The target, an acyltransferase from Cyanobacteriota: MTLHPKVNPTRRYQLACEQMPLAVYREVAAHLQQVRGVQTELIWQQSQTFDYQQSQIGGLWIEQPVDLDATEQRYLETILAFYQERYGLWVTKDPA

The starting binder, a nanobody (VHH): QVQLVESGGALVQPGGSLRLSCAASGFTISRYTVRWYRQAPGKEREWVAGINSVTLYTSYEDSVKGRFTISRDDARNTVYLQMNSLKPEDTAVYYCAAAINVDALYESDFKYWGQGTQVTVSS

Modelled complex:
Amino acid sequence: MTLHPKVNPTRRYQLACEQMPLAVYREVAAHLQQVRGVQTELIWQQSQTFDYQQSQIGGLWIEQPVDLDATEQRYLETILAFYQERYGLWVTKDPA
Amino acid sequence: QVQLVESGGALVQPGGSLRLSCAASGFTISRYTVRWYRQAPGKEREWVAGINSVTLYTSYEDSVKGRFTISRDDARNTVYLQMNSLKPEDTAVYYCAAAINVDALYESDFKYWGQGTQVTVSS
Repeated sequence: MTLHPKVNPTRRYQLACEQMPLAVYREVAAHLQQVRGVQTELIWQQSQTFDYQQSQIGGLWIEQPVDLDATEQRYLETILAFYQERYGLWVTKDPA
Repeated sequence: QVQLVESGGALVQPGGSLRLSCAASGFTISRYTVRWYRQAPGKEREWVAGINSVTLYTSYEDSVKGRFTISRDDARNTVYLQMNSLKPEDTAVYYCAAAINVDALYESDFKYWGQGTQVTVSS
């Protein structure tokens, strides 16, 4: 008999919206984190120098439970739809 | 110009399997939420399965959960429905439909429809 710690499985995916400003990405991240079990992380464009002028947003990581409740999944998708309507299409960068 | 074409429908025995294809032309399927619907003779069209364009979340009508799997192949611009353990009640014309809205929920949100492919499950 073996006891193992259980971890809630999650899935991660990366989104980008070409025309979206940094301030809006921060707003999106905050709204998405209101969905139960959802975590987000802004993706900064890498710079080969330490020049502060090269910082920019490359996208947004979303991590959510694989078995997220259908109501919460709907809420998450409604948030994404709100910003898509206003700023343009989301592109999923690492589709399976 | 913009078109969805279903294929793969056939006559199959109960317990059998089929894979349906929904090929898109004139647009990029991965930008759309895609659903499969089905309509049996004399019945209203009903939702079967869906895949969200952005989150890739898959969902299924209760009677097909565990038997059907929706998937997307971006290289082929095609969405698939793998149907296993087929039953006579799965007999229907199967349609794929696409919606640009990330939060598409109602059948009326789906603006692009294929012509359908017939699936018949009969002993």

Residues are numbered sequentially along each chain, not by an antibody scheme. All structures and binding effects described here were computed, and however plausible, none was measured.

The site combined a helical face of the target (Gln73 to Gln84), strand residues Arg11, Tyr13, Leu15 and Thr92, and loop residues Leu89, Trp90 and Pro95. The binder's CDR2 loop bridged strands and helix, while CDR3 lay mainly along the helix. Each round edited the baseline, the best binder so far, and was compared with it.

## Round 1

The edit p.Ser53His enlarged a CDR2 serine that grazed target Thr92. It was predicted to be harmless but brought no gain and was not kept. His53 formed a backbone hydrogen bond with Thr92, which binder Leu56 now also touched, but these additions apparently counted for little.

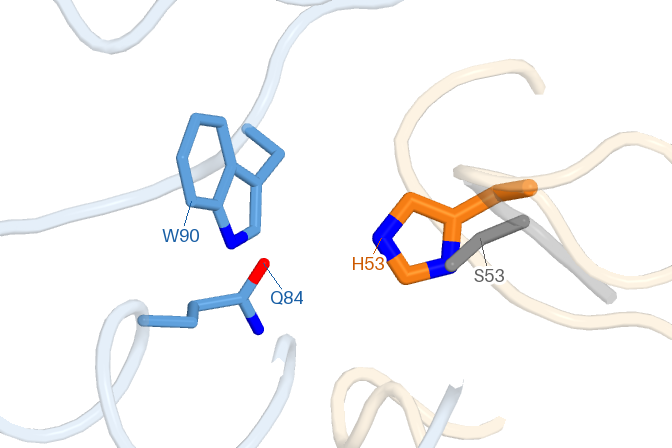
The p.Ser53His edit, with the old side chain gray, the new one orange, and target Gln84 and Trp90 blue. Each close-up shows one of several predicted models, with close polar atoms joined by dashes; the discussion ignores those that don't recur across predictions.

## Round 2

This round combined p.Val54Ile, p.Tyr57Arg and p.Leu105Tyr. In CDR2, Val54 rested against target Leu15 and Trp90 with a backbone hydrogen bond to Thr92, and Tyr57 met target Gln73. In CDR3, Leu105 met target Arg74.

The variant ranked lower. Arg57 gained a salt bridge to target Glu77, but the Thr92 bond disappeared, as did contacts from binder Leu56 and Val102 to target Pro95 and Gln84, respectively. The bulkier isoleucine may have displaced CDR2, though no edit was isolated.

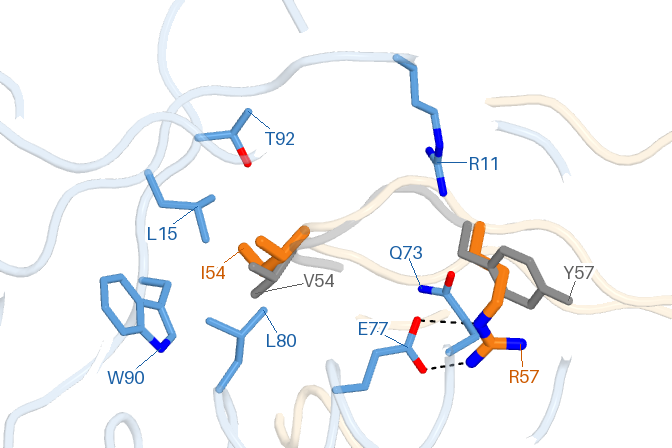
Edits p.Val54Ile and p.Tyr57Arg, with target Leu15, Gln73, Glu77, Trp90 and Thr92.

## Round 3

In CDR2, p.Asn52His replaced an asparagine that lay against target Glu77 and hydrogen-bonded to it. The edit was predicted to weaken binding greatly. No reliable binding arrangement emerged; plausibly, the larger ring could not reproduce the amide's hydrogen-bond geometry.

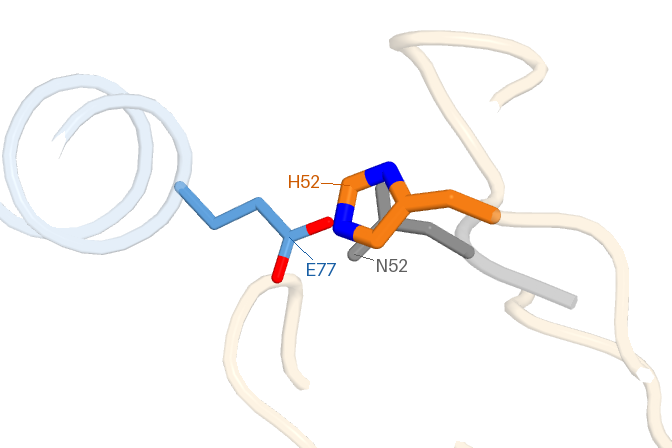
The p.Asn52His edit beside target Glu77.

## Round 4

The edit p.Ala99Gly removed the methyl group from a CDR3 residue with no consistent target contact. The design ranked far lower and could not be placed with confidence. Contacts did not explain this, but glycine may have loosened the loop.

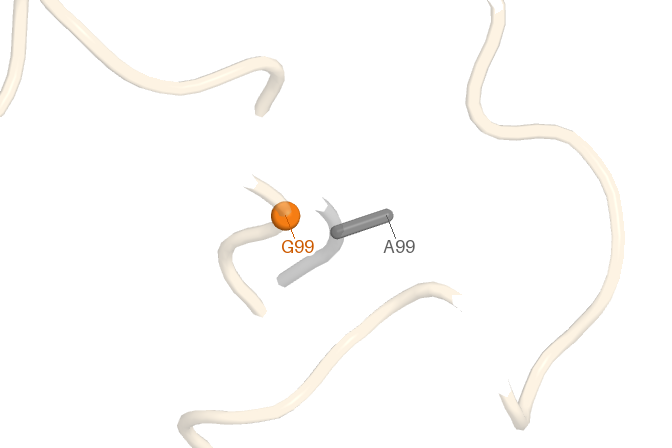
The p.Ala99Gly edit, with no target residue close enough to draw.

## Round 5

Here p.Thr28Pro changed a CDR1 residue without steady target contact, and p.Leu105Tyr replaced the leucine against target Arg74. The pair was expected to enhance affinity, and both edits entered the baseline.

Pro28 made no lasting contact, while Tyr105 still lay against Arg74. Proline may have stiffened CDR1, or the aromatic ring may have offered arginine a broader surface; their contributions could not be separated.

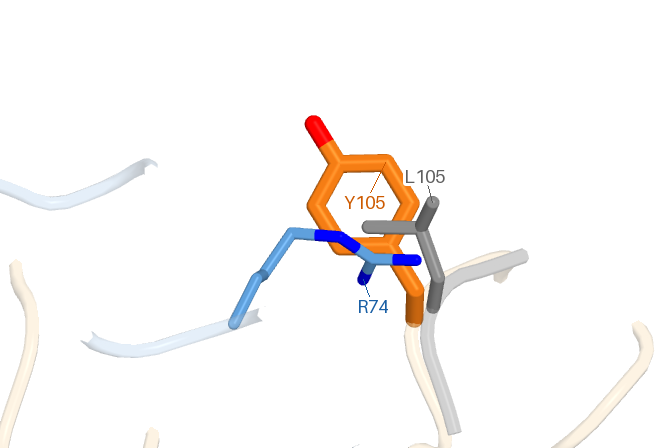
The p.Leu105Tyr edit beside target Arg74.

## Round 6

The edit p.Ser53His was tried on the new baseline, where Ser53 still skimmed target Thr92. It ranked about level and was not retained. His53 only brushed target Gln84 and Thr92, suggesting a position with spare room but little to grip.

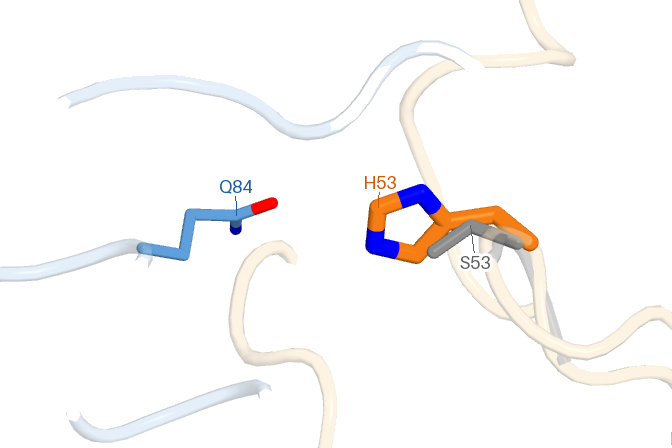
The p.Ser53His edit near target Gln84.

## Round 7

The edits were p.Leu56Gly, p.Tyr105Ser and p.Ser108Glu. Leu56 in CDR2 touched target Pro95, Tyr105 touched target Arg74, and Ser108 in CDR3 had no steady partner. The set was predicted to be severely damaging.

Gly56 and Ser105 scarcely reached target Arg11 and Arg74, respectively, and Glu108 found no partner. Binder Val54 lost its bond to target Thr92, and binder Arg31 its contact with target Leu89. Shrinking two large side chains probably removed useful packing.

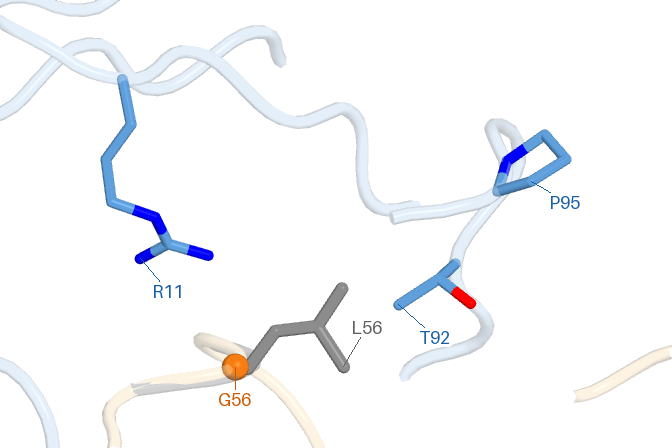
The p.Leu56Gly edit, with target Arg11, Thr92 and Pro95.

## Round 8

This round joined p.Val34Thr, at a CDR1 position lacking regular target contact, with p.Asp103Ala and p.Tyr105Leu, at CDR3 positions touching target Ala81 and Arg74, respectively. The design ranked far lower. Its placement was uncertain, so either disturbed packing within the nanobody or poorer contact with the helix could have been responsible.

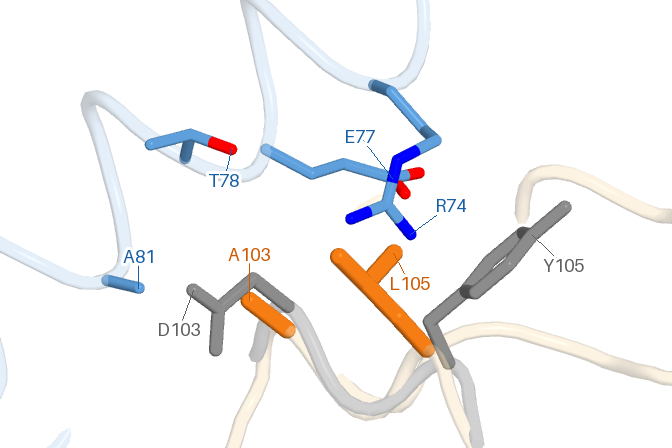
Edits p.Asp103Ala and p.Tyr105Leu laid onto the earlier pose, with target Arg74, Glu77, Thr78 and Ala81.

## Round 9

The edits were p.Val54Ile, p.Val102Leu and p.Tyr105Arg. Val54 sat against target Leu15 and Trp90, Val102 in CDR3 against target Glu77, Ala81 and Gln84, and Tyr105 against target Arg74. Together they were expected to reduce affinity sharply.

No dependable complex emerged. The larger residues may have crowded the valine sites, and Arg105 may have repelled target Arg74.

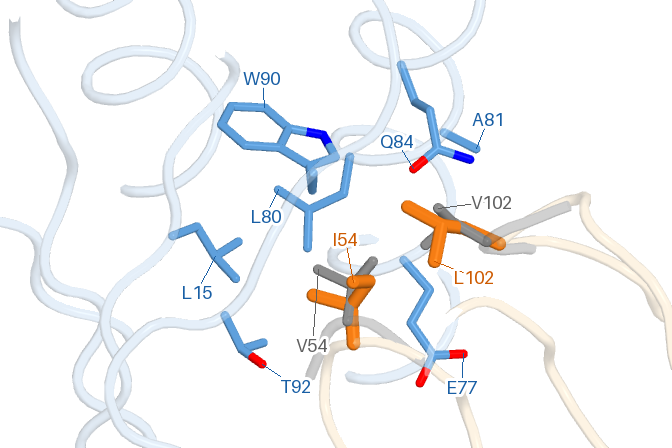
Edits p.Val54Ile and p.Val102Leu, with target Leu15, Glu77, Ala81, Gln84 and Trp90.

## Round 10

Two CDR2 edits came together, p.Thr55Ala and p.Tyr57Glu. Thr55 touched target Tyr13 and Glu77, hydrogen-bonded to Glu77, and shared a backbone hydrogen bond with target Arg11. Tyr57 met target Gln73.

The pair was predicted to be very harmful, and its contacts were unresolved. Losing the threonine hydroxyl was a plausible cause, though the added charge was not tested separately.

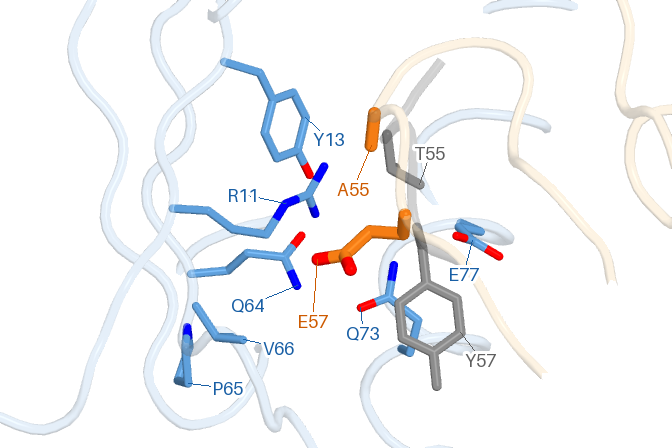
Edits p.Thr55Ala and p.Tyr57Glu laid onto the earlier pose, with target Arg11, Tyr13, Gln73 and Glu77.

## Round 11

The edits p.Thr55Ser and p.Val102Ile altered two residues that both touched target Glu77. The variant ranked far lower, with no trustworthy placement. Serine kept a hydroxyl but lost a methyl, while isoleucine added a carbon, suggesting that exact shape mattered at one or both positions.

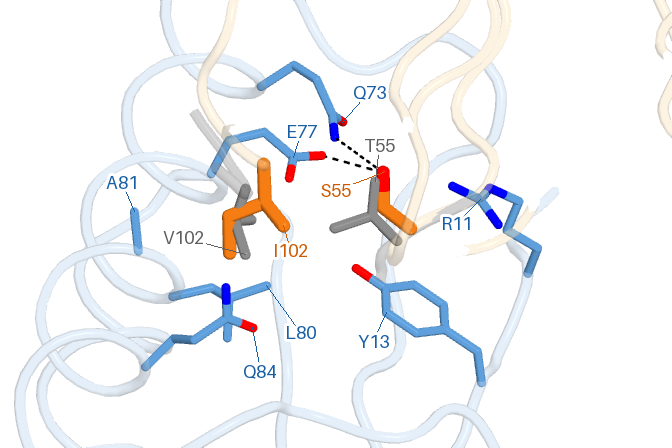
Edits p.Thr55Ser and p.Val102Ile, with target Tyr13, Glu77, Ala81 and Gln84.

## Round 12

Here p.Tyr57Glu and p.Tyr105Phe replaced the tyrosines against target Gln73 and Arg74, respectively. The pair was predicted to be tolerated, without gain, and the baseline stood.

Both contacts survived, and Glu57 added a salt bridge to target Arg11. Unless the edits offset each other, the hydroxyl of binder Tyr105 was dispensable, and p.Thr55Ala was the likelier problem in round 10.

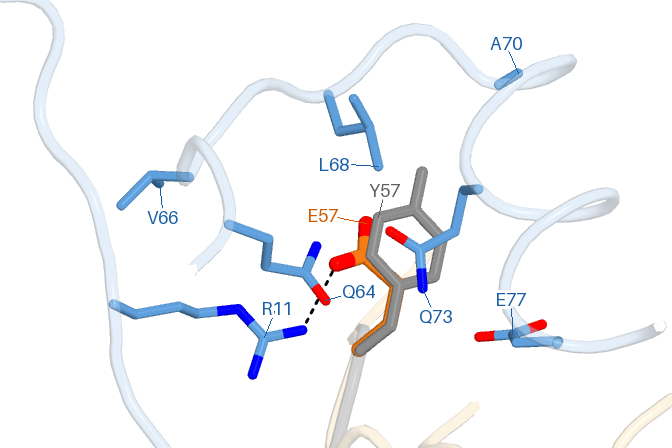
The p.Tyr57Glu edit, with target Arg11, Gln73 and Glu77.

## Round 13

The edits p.Leu56Gly, p.Ile100Leu and p.Asp103Ala replaced residues touching target Pro95, Leu89 and Ala81, respectively. They were predicted to weaken binding substantially.

In CDR3, Leu100 kept the Leu89 contact and gained a backbone hydrogen bond to target Gln84, but Gly56 and Ala103 made only glancing contacts. Binder Val102 lost target Gln84, and binder Arg31 and Val54 lost the same contacts as in round 7. That repetition suggested that the shared glycine unsettled the interface.

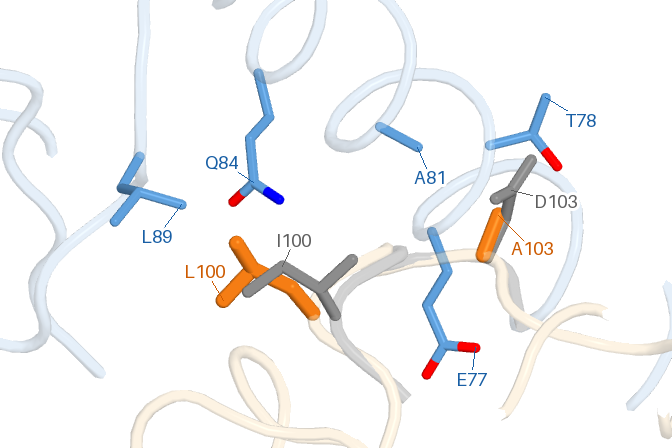
Edits p.Asp103Ala and p.Ile100Leu, with target Ala81, Gln84 and Leu89.

## Round 14

This round combined p.Pro28Thr, p.Arg31Lys and p.Asp103Ala. Pro28 had no steady partner, Arg31 in CDR1 leaned on target Leu89, and Asp103 on target Ala81. The design ranked lower.

Thr28 remained unengaged, Lys31 hardly reached Leu89, and Ala103 only skimmed target Glu77, Thr78 and Ala81. Thinner packing or loss of the proline could have explained the decline.

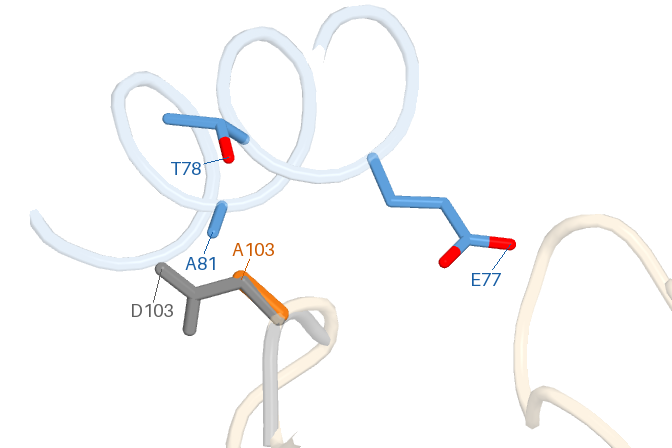
The p.Asp103Ala edit, with target Glu77, Thr78 and Ala81.

## Round 15

The edits p.Tyr57Arg and p.Asp103Lys put positive charges at positions touching target Gln73 and Ala81, respectively. They were expected to reduce affinity greatly. No convincing bound arrangement was found; the long cationic side chains may have been poorly suited to a site containing target Arg11 and Arg74.

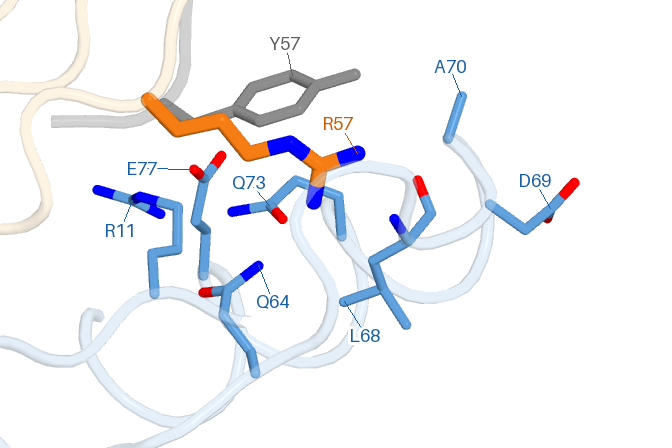
The p.Tyr57Arg edit laid onto the earlier pose, with target Arg11, Gln73 and Glu77.

## Round 16

The edits were p.Asn52Asp, p.Tyr57Asp and p.Val102Thr. Asn52 hydrogen-bonded to target Glu77, Tyr57 met target Gln73, and Val102 lay along the target helix. The set was predicted to be highly damaging, and the binder's position was undetermined.

Asp52 would have exchanged a hydrogen-bond donor for a negative charge beside Glu77, and Thr102 would have made a packing surface polar. Either could have contributed.

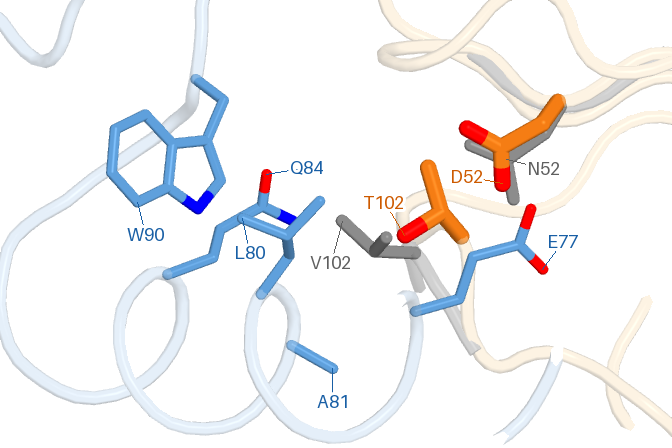
Edits p.Val102Thr and p.Asn52Asp laid onto the earlier pose, with target Glu77, Ala81 and Gln84.

## Round 17

The single edit p.Tyr57His changed the ring resting on target Gln73. It was predicted to strengthen binding and joined the baseline. His57 kept the same partner, so its contacts did not explain the gain. A smaller polar ring may have fitted this part of the helix more comfortably.

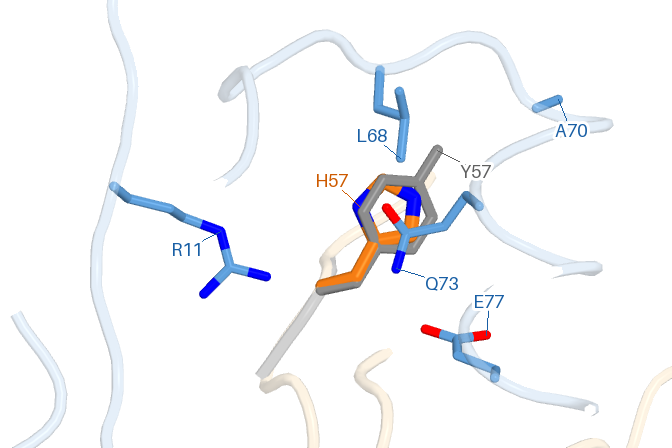
The p.Tyr57His edit, with target Arg11, Gln73 and Glu77.

## Round 18

Here p.Thr55Tyr replaced the threonine nestled among target Arg11, Tyr13 and Glu77, and p.Asp103His replaced an aspartate now touching target Thr78 and Ala81. The variant ranked far lower and gave no credible complex. Tyrosine was probably too large for the threonine's niche, although the histidine could also have interfered.

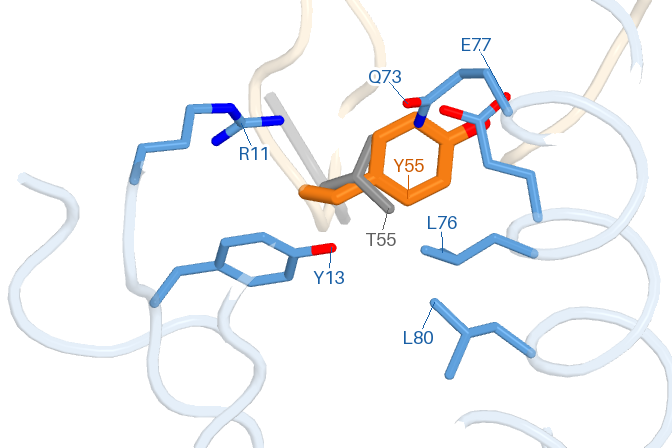
The p.Thr55Tyr edit laid onto the earlier pose, with target Arg11, Tyr13 and Glu77.

## Round 19

This round combined p.Thr58Leu in CDR2 with p.Ile100Leu and p.Asn101Ser in CDR3. Ile100 by now only grazed target Gln84, and the other two had no stable target contact. The set was predicted to be advantageous and became the baseline.

Leu100 still only grazed Gln84, and neither Leu58 nor Ser101 gained a partner. Contacts left the gain unexplained, though one or more edits may have improved loop shape.

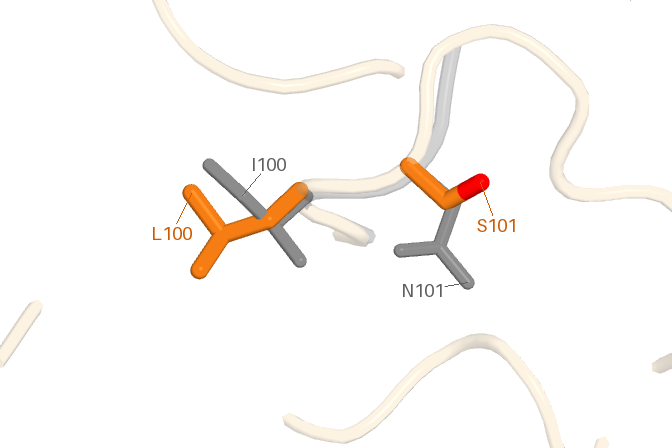
Edits p.Ile100Leu and p.Asn101Ser, with no target residue close enough to draw.

## The resulting design

The best design overall came from round 19: QVQLVESGGALVQPGGSLRLSCAASGFPISRYTVRWYRQAPGKEREWVAGINSVTLHLSYEDSVKGRFTISRDDARNTVYLQMNSLKPEDTAVYYCAAALSVDAYYESDFKYWGQGTQVTVSS

It carried p.Thr28Pro, p.Tyr57His, p.Thr58Leu, p.Ile100Leu, p.Asn101Ser and p.Leu105Tyr. It ranked far higher than the start, and its interface was predicted with confidence.

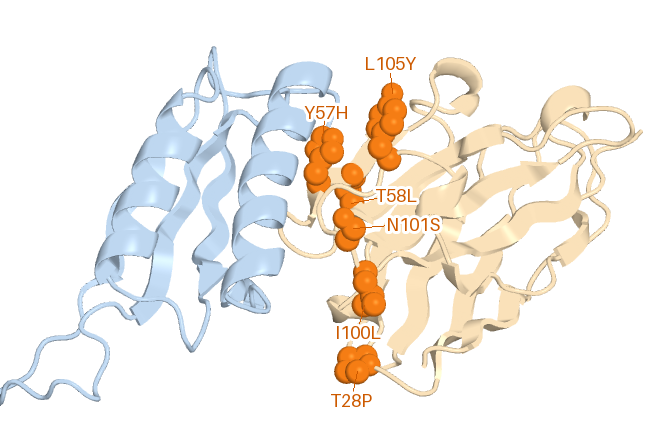
The final complex, with the target pale blue, the binder pale orange, and side chains that differ from the start as orange spheres.

## What the predictions favored

The predictions favored keeping a core of compact binder residues. Asn52 and Thr55 offered neutral hydrogen-bond donors to target Glu77. Val54 supplied a small hydrophobic group against target Leu15 and Trp90, and Val102 another against the helix. Backbone hydrogen bonds tied CDR2 to target Arg11 and Thr92. Every variant altering this core ranked lower, although only Asn52 was edited alone.

Around the core, they favored binder Leu56 for packing against target Thr92 and Pro95, the small ring of His57 against target Gln73, Asp103 against target Thr78 and Ala81, and an aromatic residue at 105 against target Arg74.

They disfavored glycine at binder position 99 and, on evidence from combined edits, glycine at 56, arginine at 57, and alanine, lysine or histidine at 103. An extra hydrogen bond or salt bridge was no guarantee of a higher rank. The predicted gains came from adjusting rings at the rim and nearby loop residues while leaving the core intact.